# Designing a helical minibinder against ribosomal protein uS17

A surface crowded with lysine and arginine poses an awkward chemical problem: a partner must cover it without stripping water from charges that it cannot compensate. The site considered here, on the bacterial small ribosomal subunit protein uS17, is such a surface, with aliphatic and aromatic side chains scattered among the basic ones. All structures and outcomes described here are computed predictions, and none has been measured.

Target sequence: MVGVVTSDKMAKTRAVVVNRLVPHTLYRKTMKLRTKFYAHDEKNESKAGDKVRIQACRPLSRLKRWRVVEILK

Starting minibinder: HHHEEEEEEREEILEMLEIEFENLEQLMKTIIMLKKDIKQADKNKSPKIRRKLLMSLRYYQRIFRRNMREVIELIKEL

The 78-residue starting design has two helices and cannot be placed reliably on the target. Each step introduces mutations into the current lead, the best design so far, and is judged against it.

## Step 1: E22H+L53W

Owing to E22H+L53W, the complex is predicted to weaken. The binder loses a negative charge in helix 1 and gains a bulky indole in helix 2. Neither design adopts a dependable pose, so contacts cannot explain the decline, and the starting design remains the current lead.

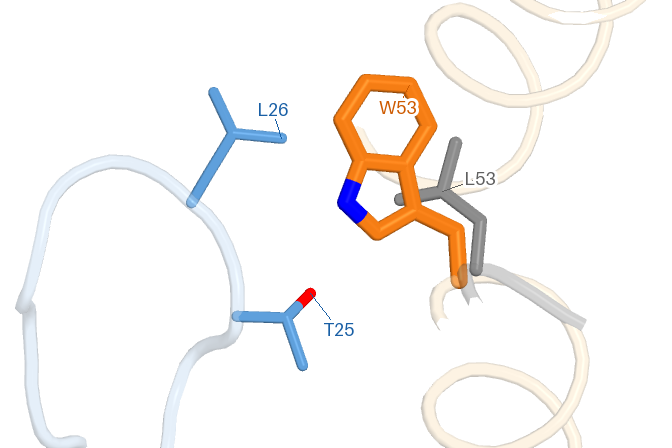
L53W near target Thr25 and Leu26, with the old binder laid onto the new pose, the old side chain in gray, the new in orange and target residues in blue. Dashes in these pictures mark polar contacts in a single prediction; the description keeps to bonds found in a majority of the models.

## Step 2: E9D+K52R

The E9D+K52R variant is predicted to keep roughly the affinity of the current lead. Both mutations preserve charge, shortening an acid in helix 1 and exchanging one base for another in helix 2. The binding mode stays unresolved, and neither is retained.

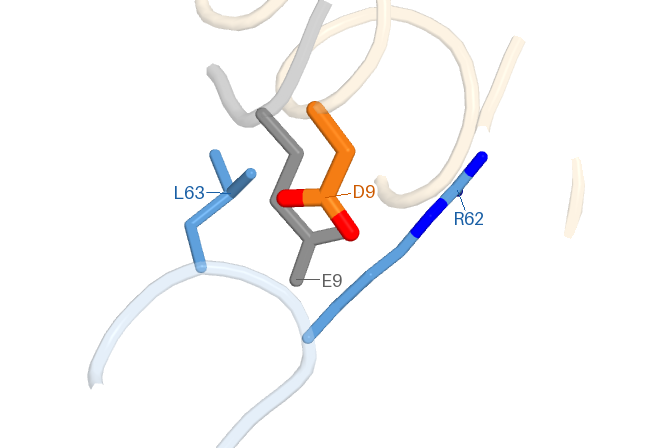
E9D beside target Arg62 and Leu63.

## Step 3: I19Q+K52V

Following I19Q+K52V, modelled binding is reduced. A polar amide replaces hydrophobic Ile19 in helix 1, while valine, a poor helix former, enters helix 2. Either could be costly, but there is no trustworthy pose to decide between them. The pair is discarded.

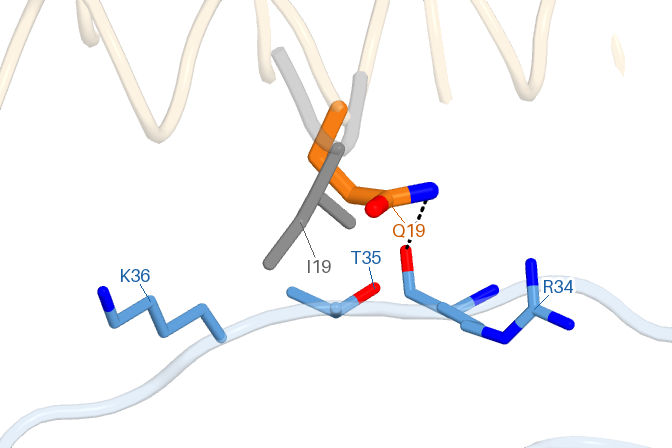
I19Q beside target Arg34, Thr35 and Lys36.

## Step 4: E12N+E77I

Given E12N+E77I, the variant is expected to bind about as well as the current lead. Each helix gives up a glutamate at no apparent net cost, despite the target's positive charge. Placement remains uncertain, and the current lead stands.

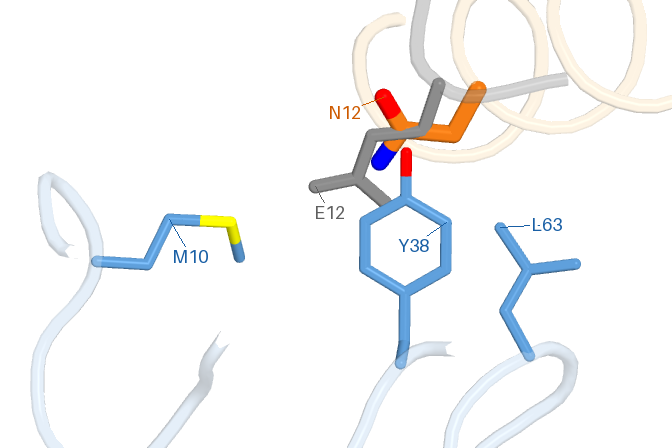
E12N with target Met10, Tyr38 and Leu63.

## Step 5: E9Y+L27H

E9Y+L27H is likely a setback. Rings bearing polar atoms replace an acid and an aliphatic side chain in helix 1. With no defined interface before or after, the loss cannot be assigned to either mutation, and both are dropped.

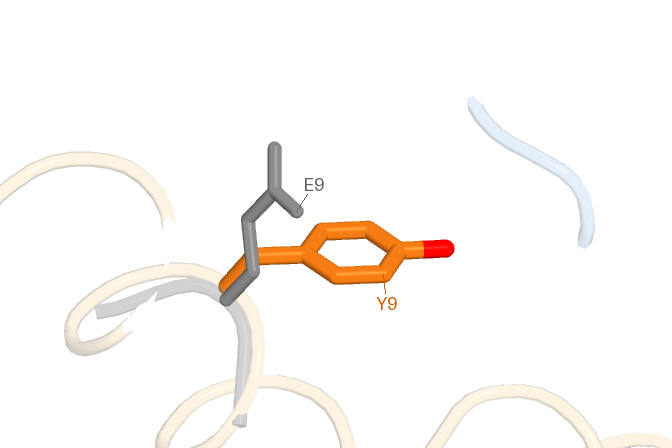
E9Y, with the old binder laid onto the new pose and no target residue near enough to draw.

## Step 6: I13M+E15L

Owing to I13M+E15L, the computed complex weakens. Helix 1 exchanges a branched side chain for a flexible one and a carboxylate for a hydrocarbon. The geometry is too uncertain to show which matters, and the variant is set aside.

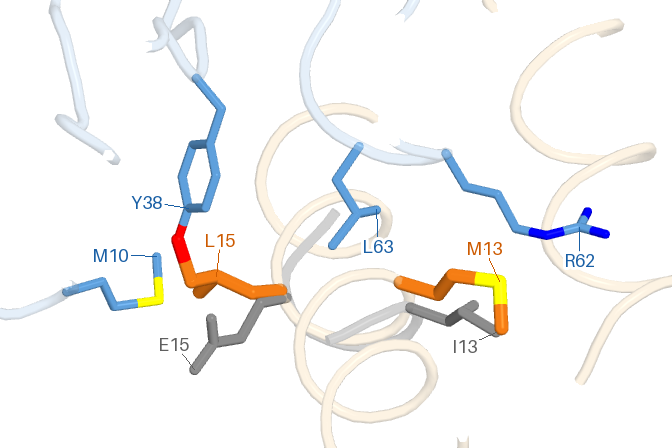
I13M and E15L near target Met10, Tyr38, Arg62 and Leu63, with the old binder superimposed on the new pose.

## Step 7: Q26W+Y60L

The Q26W+Y60L variant is expected to retain about the same affinity. Helix 1 acquires an aromatic side chain as helix 2 loses one, and the binder still finds no settled orientation. Neither mutation is carried forward.

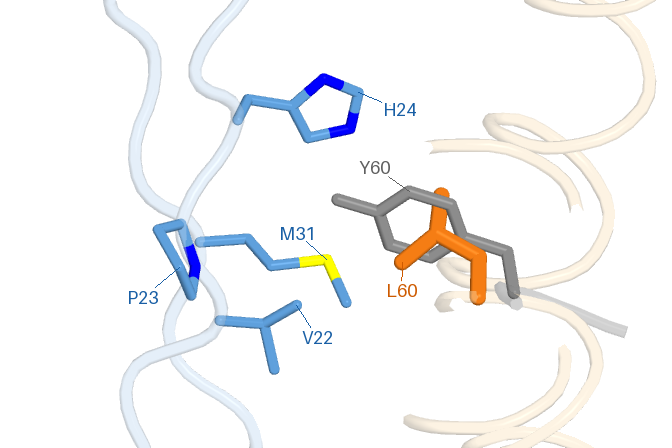
Y60L with target Val22, Pro23, His24 and Met31.

## Step 8: L27K+S56T

Following L27K+S56T, predicted binding is reduced. Lysine puts a charge in place of the binder's Leu27, and threonine adds a methyl group in helix 2. The parallel with step 5 suggests that the leucine is useful, although no reliable contacts confirm this. The current lead is unchanged.

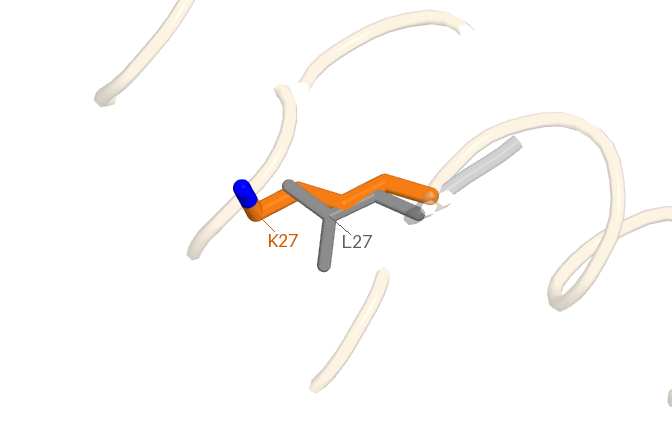
L27K, with the old binder superimposed on the new pose and no target residue within drawing range.

## Step 9: E22D+L27Q

Given E22D+L27Q, the variant is expected to fall short of the current lead. Helix 1 receives a shorter acid and a neutral amide, and remains poorly located on the target. If binder position 27 is responsible, lost hydrophobicity fits better than added charge as the cause. The pair is rejected.

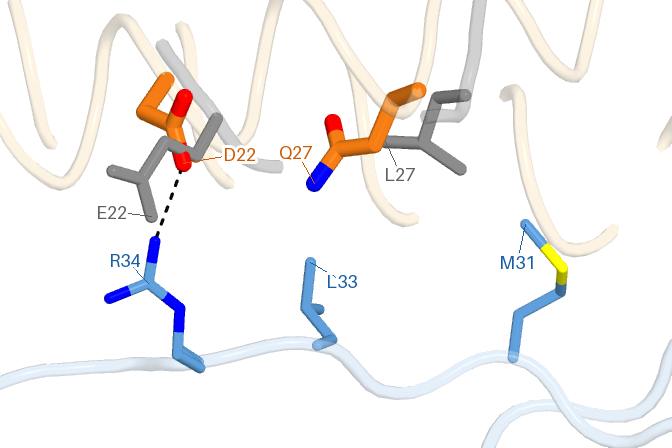
E22D and L27Q with target Met31, Leu33 and Arg34.

## Step 10: E9N+E20D

E9N+E20D is likely a wash. Two glutamates in helix 1 become shorter polar residues, one of them neutral, without producing a credible pose. Neither glutamate appears essential in this background, and the mutations are not kept.

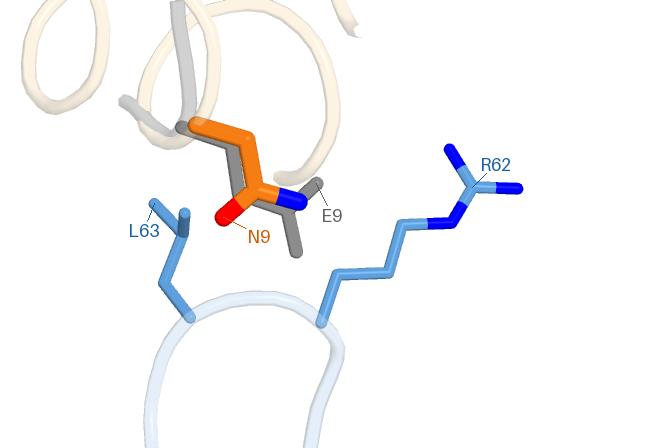
E9N beside target Arg62 and Leu63.

## Step 11: E22Q+E77Q

With E22Q+E77Q, the complex is predicted to stay much as before. Each helix loses a charge while preserving side-chain shape. As in step 4, the pose is undetermined and a less acidic binder fares similarly, which argues against net charge as the main limitation. The starting design remains the current lead.

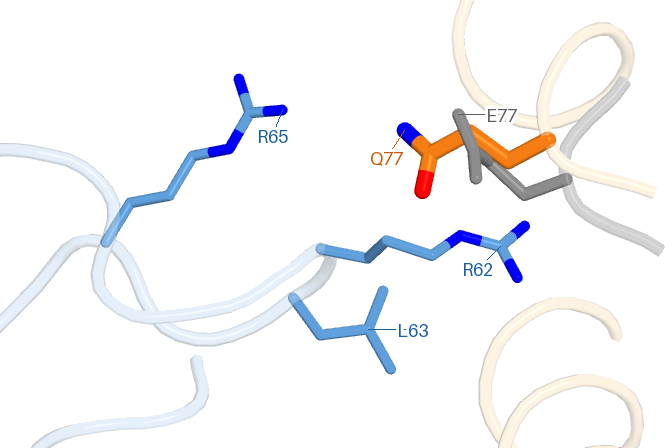
E77Q with target Arg62, Leu63 and Arg65.

## Step 12: E22S+L27G

The E22S+L27G variant is predicted to lose affinity. Serine shortens one helix 1 side chain, and glycine removes another while loosening the backbone. Every replacement of binder Leu27 has accompanied a decline, suggesting a need for its hydrophobic bulk, though none is tested alone or yields a firm pose. This variant is also discarded.

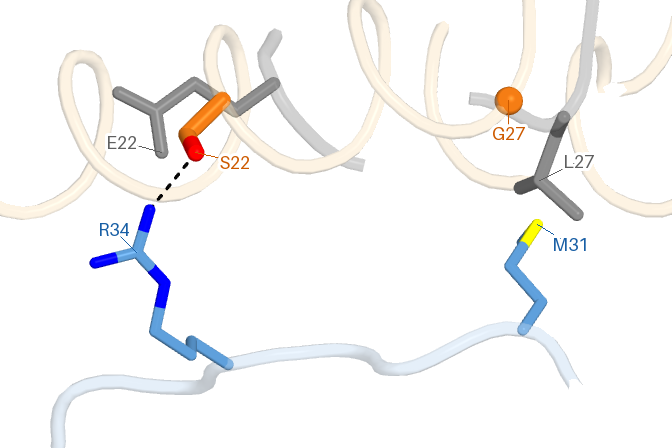
E22S and L27G with target Met31 and Arg34.

## Step 13: E12M+I19Y

Following E12M+I19Y, predicted binding is greatly enhanced. A well-defined pose now emerges, with helix 1 lying against the target. Binder Met12 nestles among target Met10, Tyr38 and Leu63, and two turns along, binder Tyr19 rests against target Val17, Arg34 and Lys36.

Flexible, nonpolar methionine plausibly suits its hydrophobic patch better than glutamate or the asparagine of step 4. Tyrosine offers a broad face to the valine and the hydrocarbon stems of the basic residues, which isoleucine and the glutamine of step 3 cannot match. The separate contributions are unknown, and both mutations enter the new current lead.

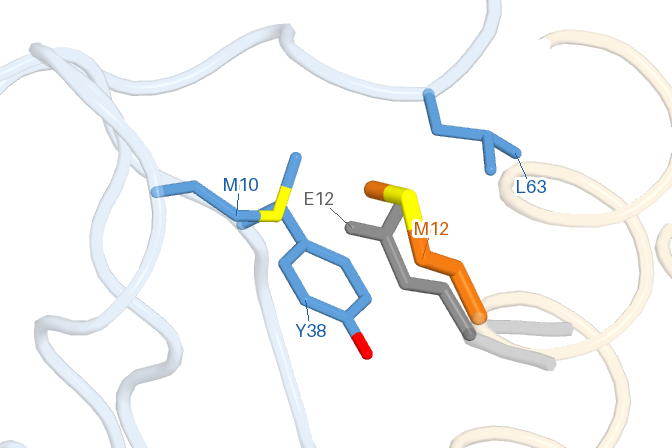
E12M with target Met10, Tyr38 and Leu63.

## Step 14: Y59I+E77T

Given Y59I+E77T, the variant is expected to roughly equal the current lead. In helix 2, Tyr59 leans on target Val22, whereas isoleucine makes no lasting contact. Binder Thr77 preserves a backbone hydrogen bond to target Arg62 but gives up the glutamate's packing and salt bridge there. The lost interactions seem to contribute little, and the mutations are not adopted.

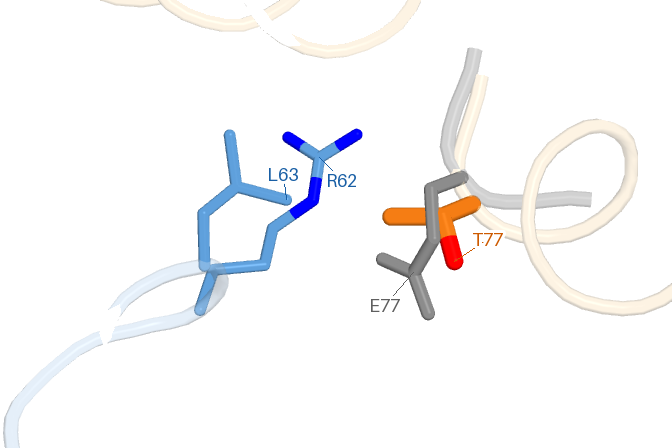
E77T beside target Arg62 and Leu63.

## Step 15: E8S+E9L

E8S+E9L is likely neither a gain nor a loss. Binder position 8, in the loop before helix 1, has no persistent partner in either form. Leu9 lies against target Arg62 and Leu63 as Glu9 does, but cannot form its salt bridge to the arginine.

Elsewhere, binder Glu6 pairs with that arginine and binder Met16 reaches target Leu63, while binder Glu77 ceases to pack against target Arg62. These shifts may cancel, and the current lead stands.

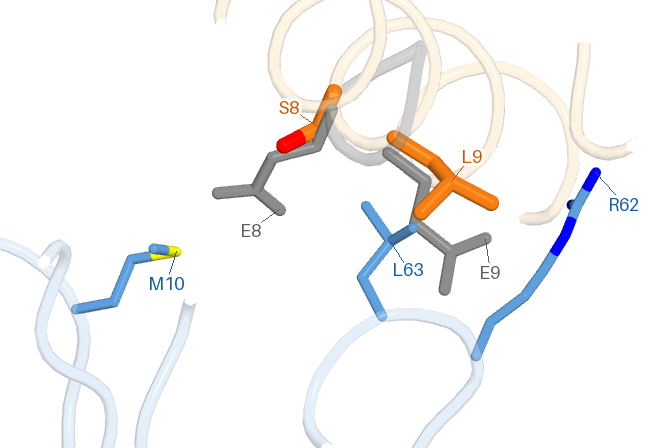
E8S and E9L with target Met10, Arg62 and Leu63.

## Step 16: Y59K+Y60F

Owing to Y59K+Y60F, the modelled complex strengthens. In helix 2, Phe60 preserves the tyrosine's packing against target Val22, His24 and Met31 but lacks its hydrogen bond to the backbone of target Pro23. Binder Lys59 now bonds to that backbone, giving up the contact that Tyr59 makes with target Val22.

The benefit may lie in a division of labour, with a nonpolar ring covering the patch and a flexible neighbour supplying the hydrogen bond. The pair is carried forward in the current lead.

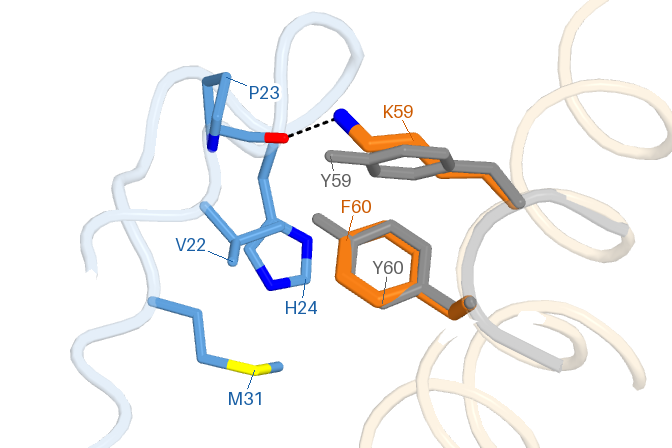
Y59K and Y60F with target Val22, Pro23, His24 and Met31.

## Step 17: E8R+E9P

The E8R+E9P variant is predicted to gain affinity. Binder Glu8 only grazes target Met10, and Arg8 has no stable contact. At the start of helix 1, Pro9 packs against target Arg62 in place of the glutamate's salt bridge. Binder Glu5 now meets target Lys9, and binder Glu7 gains packing with target Met10 and a salt bridge to Lys64, although binder Glu77 loses its packing against target Arg62.

Proline is well tolerated at the start of a helix and may orient the preceding loop in a way that the other residues tried there do not. Arg8 could also contribute, and both join the current lead.

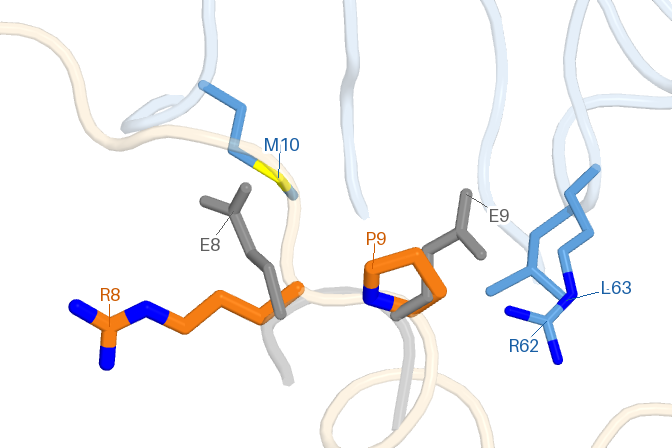
E8R and E9P with target Met10, Arg62 and Leu63.

## Step 18: E6L+E7T

Following E6L+E7T, computed binding is reduced. In the binder's loop, Glu6 merely brushes target Met10, and leucine finds no steady partner. Binder Glu7 packs against target Met10, hydrogen-bonds to Thr13 and pairs with Lys64, whereas the shorter, neutral threonine keeps only a glancing contact with Met10.

Binder Glu5 and Met16 also lose their packing against target Lys9 and Lys36, respectively, and binder Glu77 loses a salt bridge to target Arg65. Removal of Glu7 is the likelier cause, though it is not isolated. Neither mutation is kept.

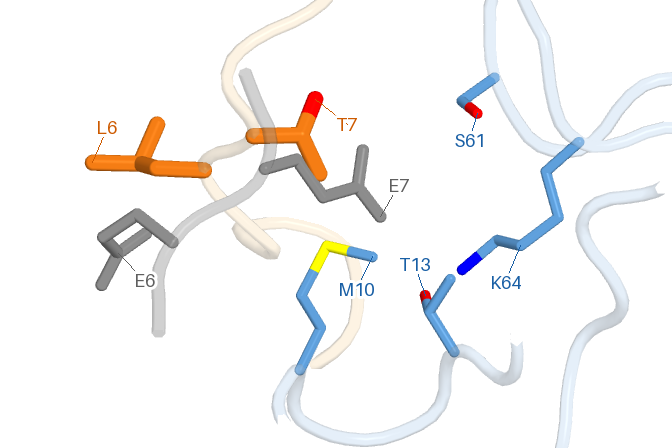
E6L and E7T with target Met10, Thr13, Ser61 and Lys64.

## The final design: E8R+E9P+E12M+I19Y+Y59K+Y60F

The best design overall comes from step 17. It has a confidently modelled interface and is predicted to bind far better than the starting design.

Final sequence: HHHEEEERPREMILEMLEYEFENLEQLMKTIIMLKKDIKQADKNKSPKIRRKLLMSLRKFQRIFRRNMREVIELIKEL

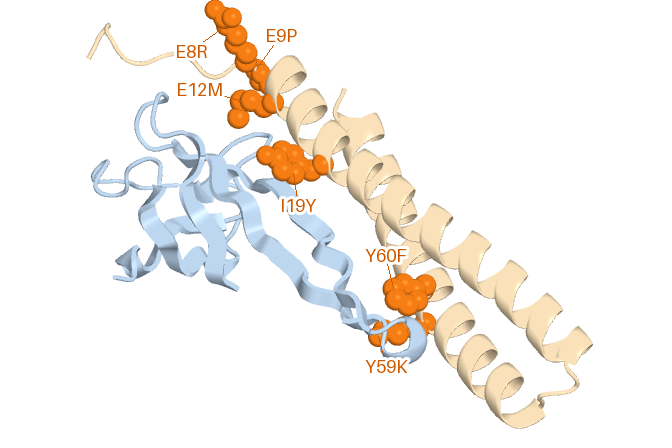
The whole final complex, with the target in pale blue, the binder in pale orange and side chains that differ from the start as orange spheres.

## What uS17 wants from a binder

Despite the target's charge, the predictions favor an interface built on nonpolar and aromatic packing. Helix 1 carries most of it, and the largest gain comes jointly from a flexible hydrophobic residue at position 12, facing target Met10, Tyr38 and Leu63, and an aromatic one at 19, facing target Val17, Arg34 and Lys36. Binder Leu27 lies against target Met31 and Leu33 in the final model, consistent with the declines that accompany its replacement. On helix 2, the favored pairing is a nonpolar ring at 60 beside a flexible hydrogen-bond donor at 59.

Charge appears useful where it is specifically placed. The predictions favor keeping binder Glu7 within reach of target Thr13 and Lys64, with Arg8 and Pro9 leading into the helix. Binder Glu15 and Glu22 pair with target Lys36 and Arg34, respectively, but the acids at binder positions 9 and 77 appear dispensable, as does that at 22 in the starting background.

The changes to avoid, each inferred from paired mutations, are polar residues or glycine at binder position 27, glutamine in place of hydrophobic bulk at 19, and loss of the glutamate at 7 and possibly at 15.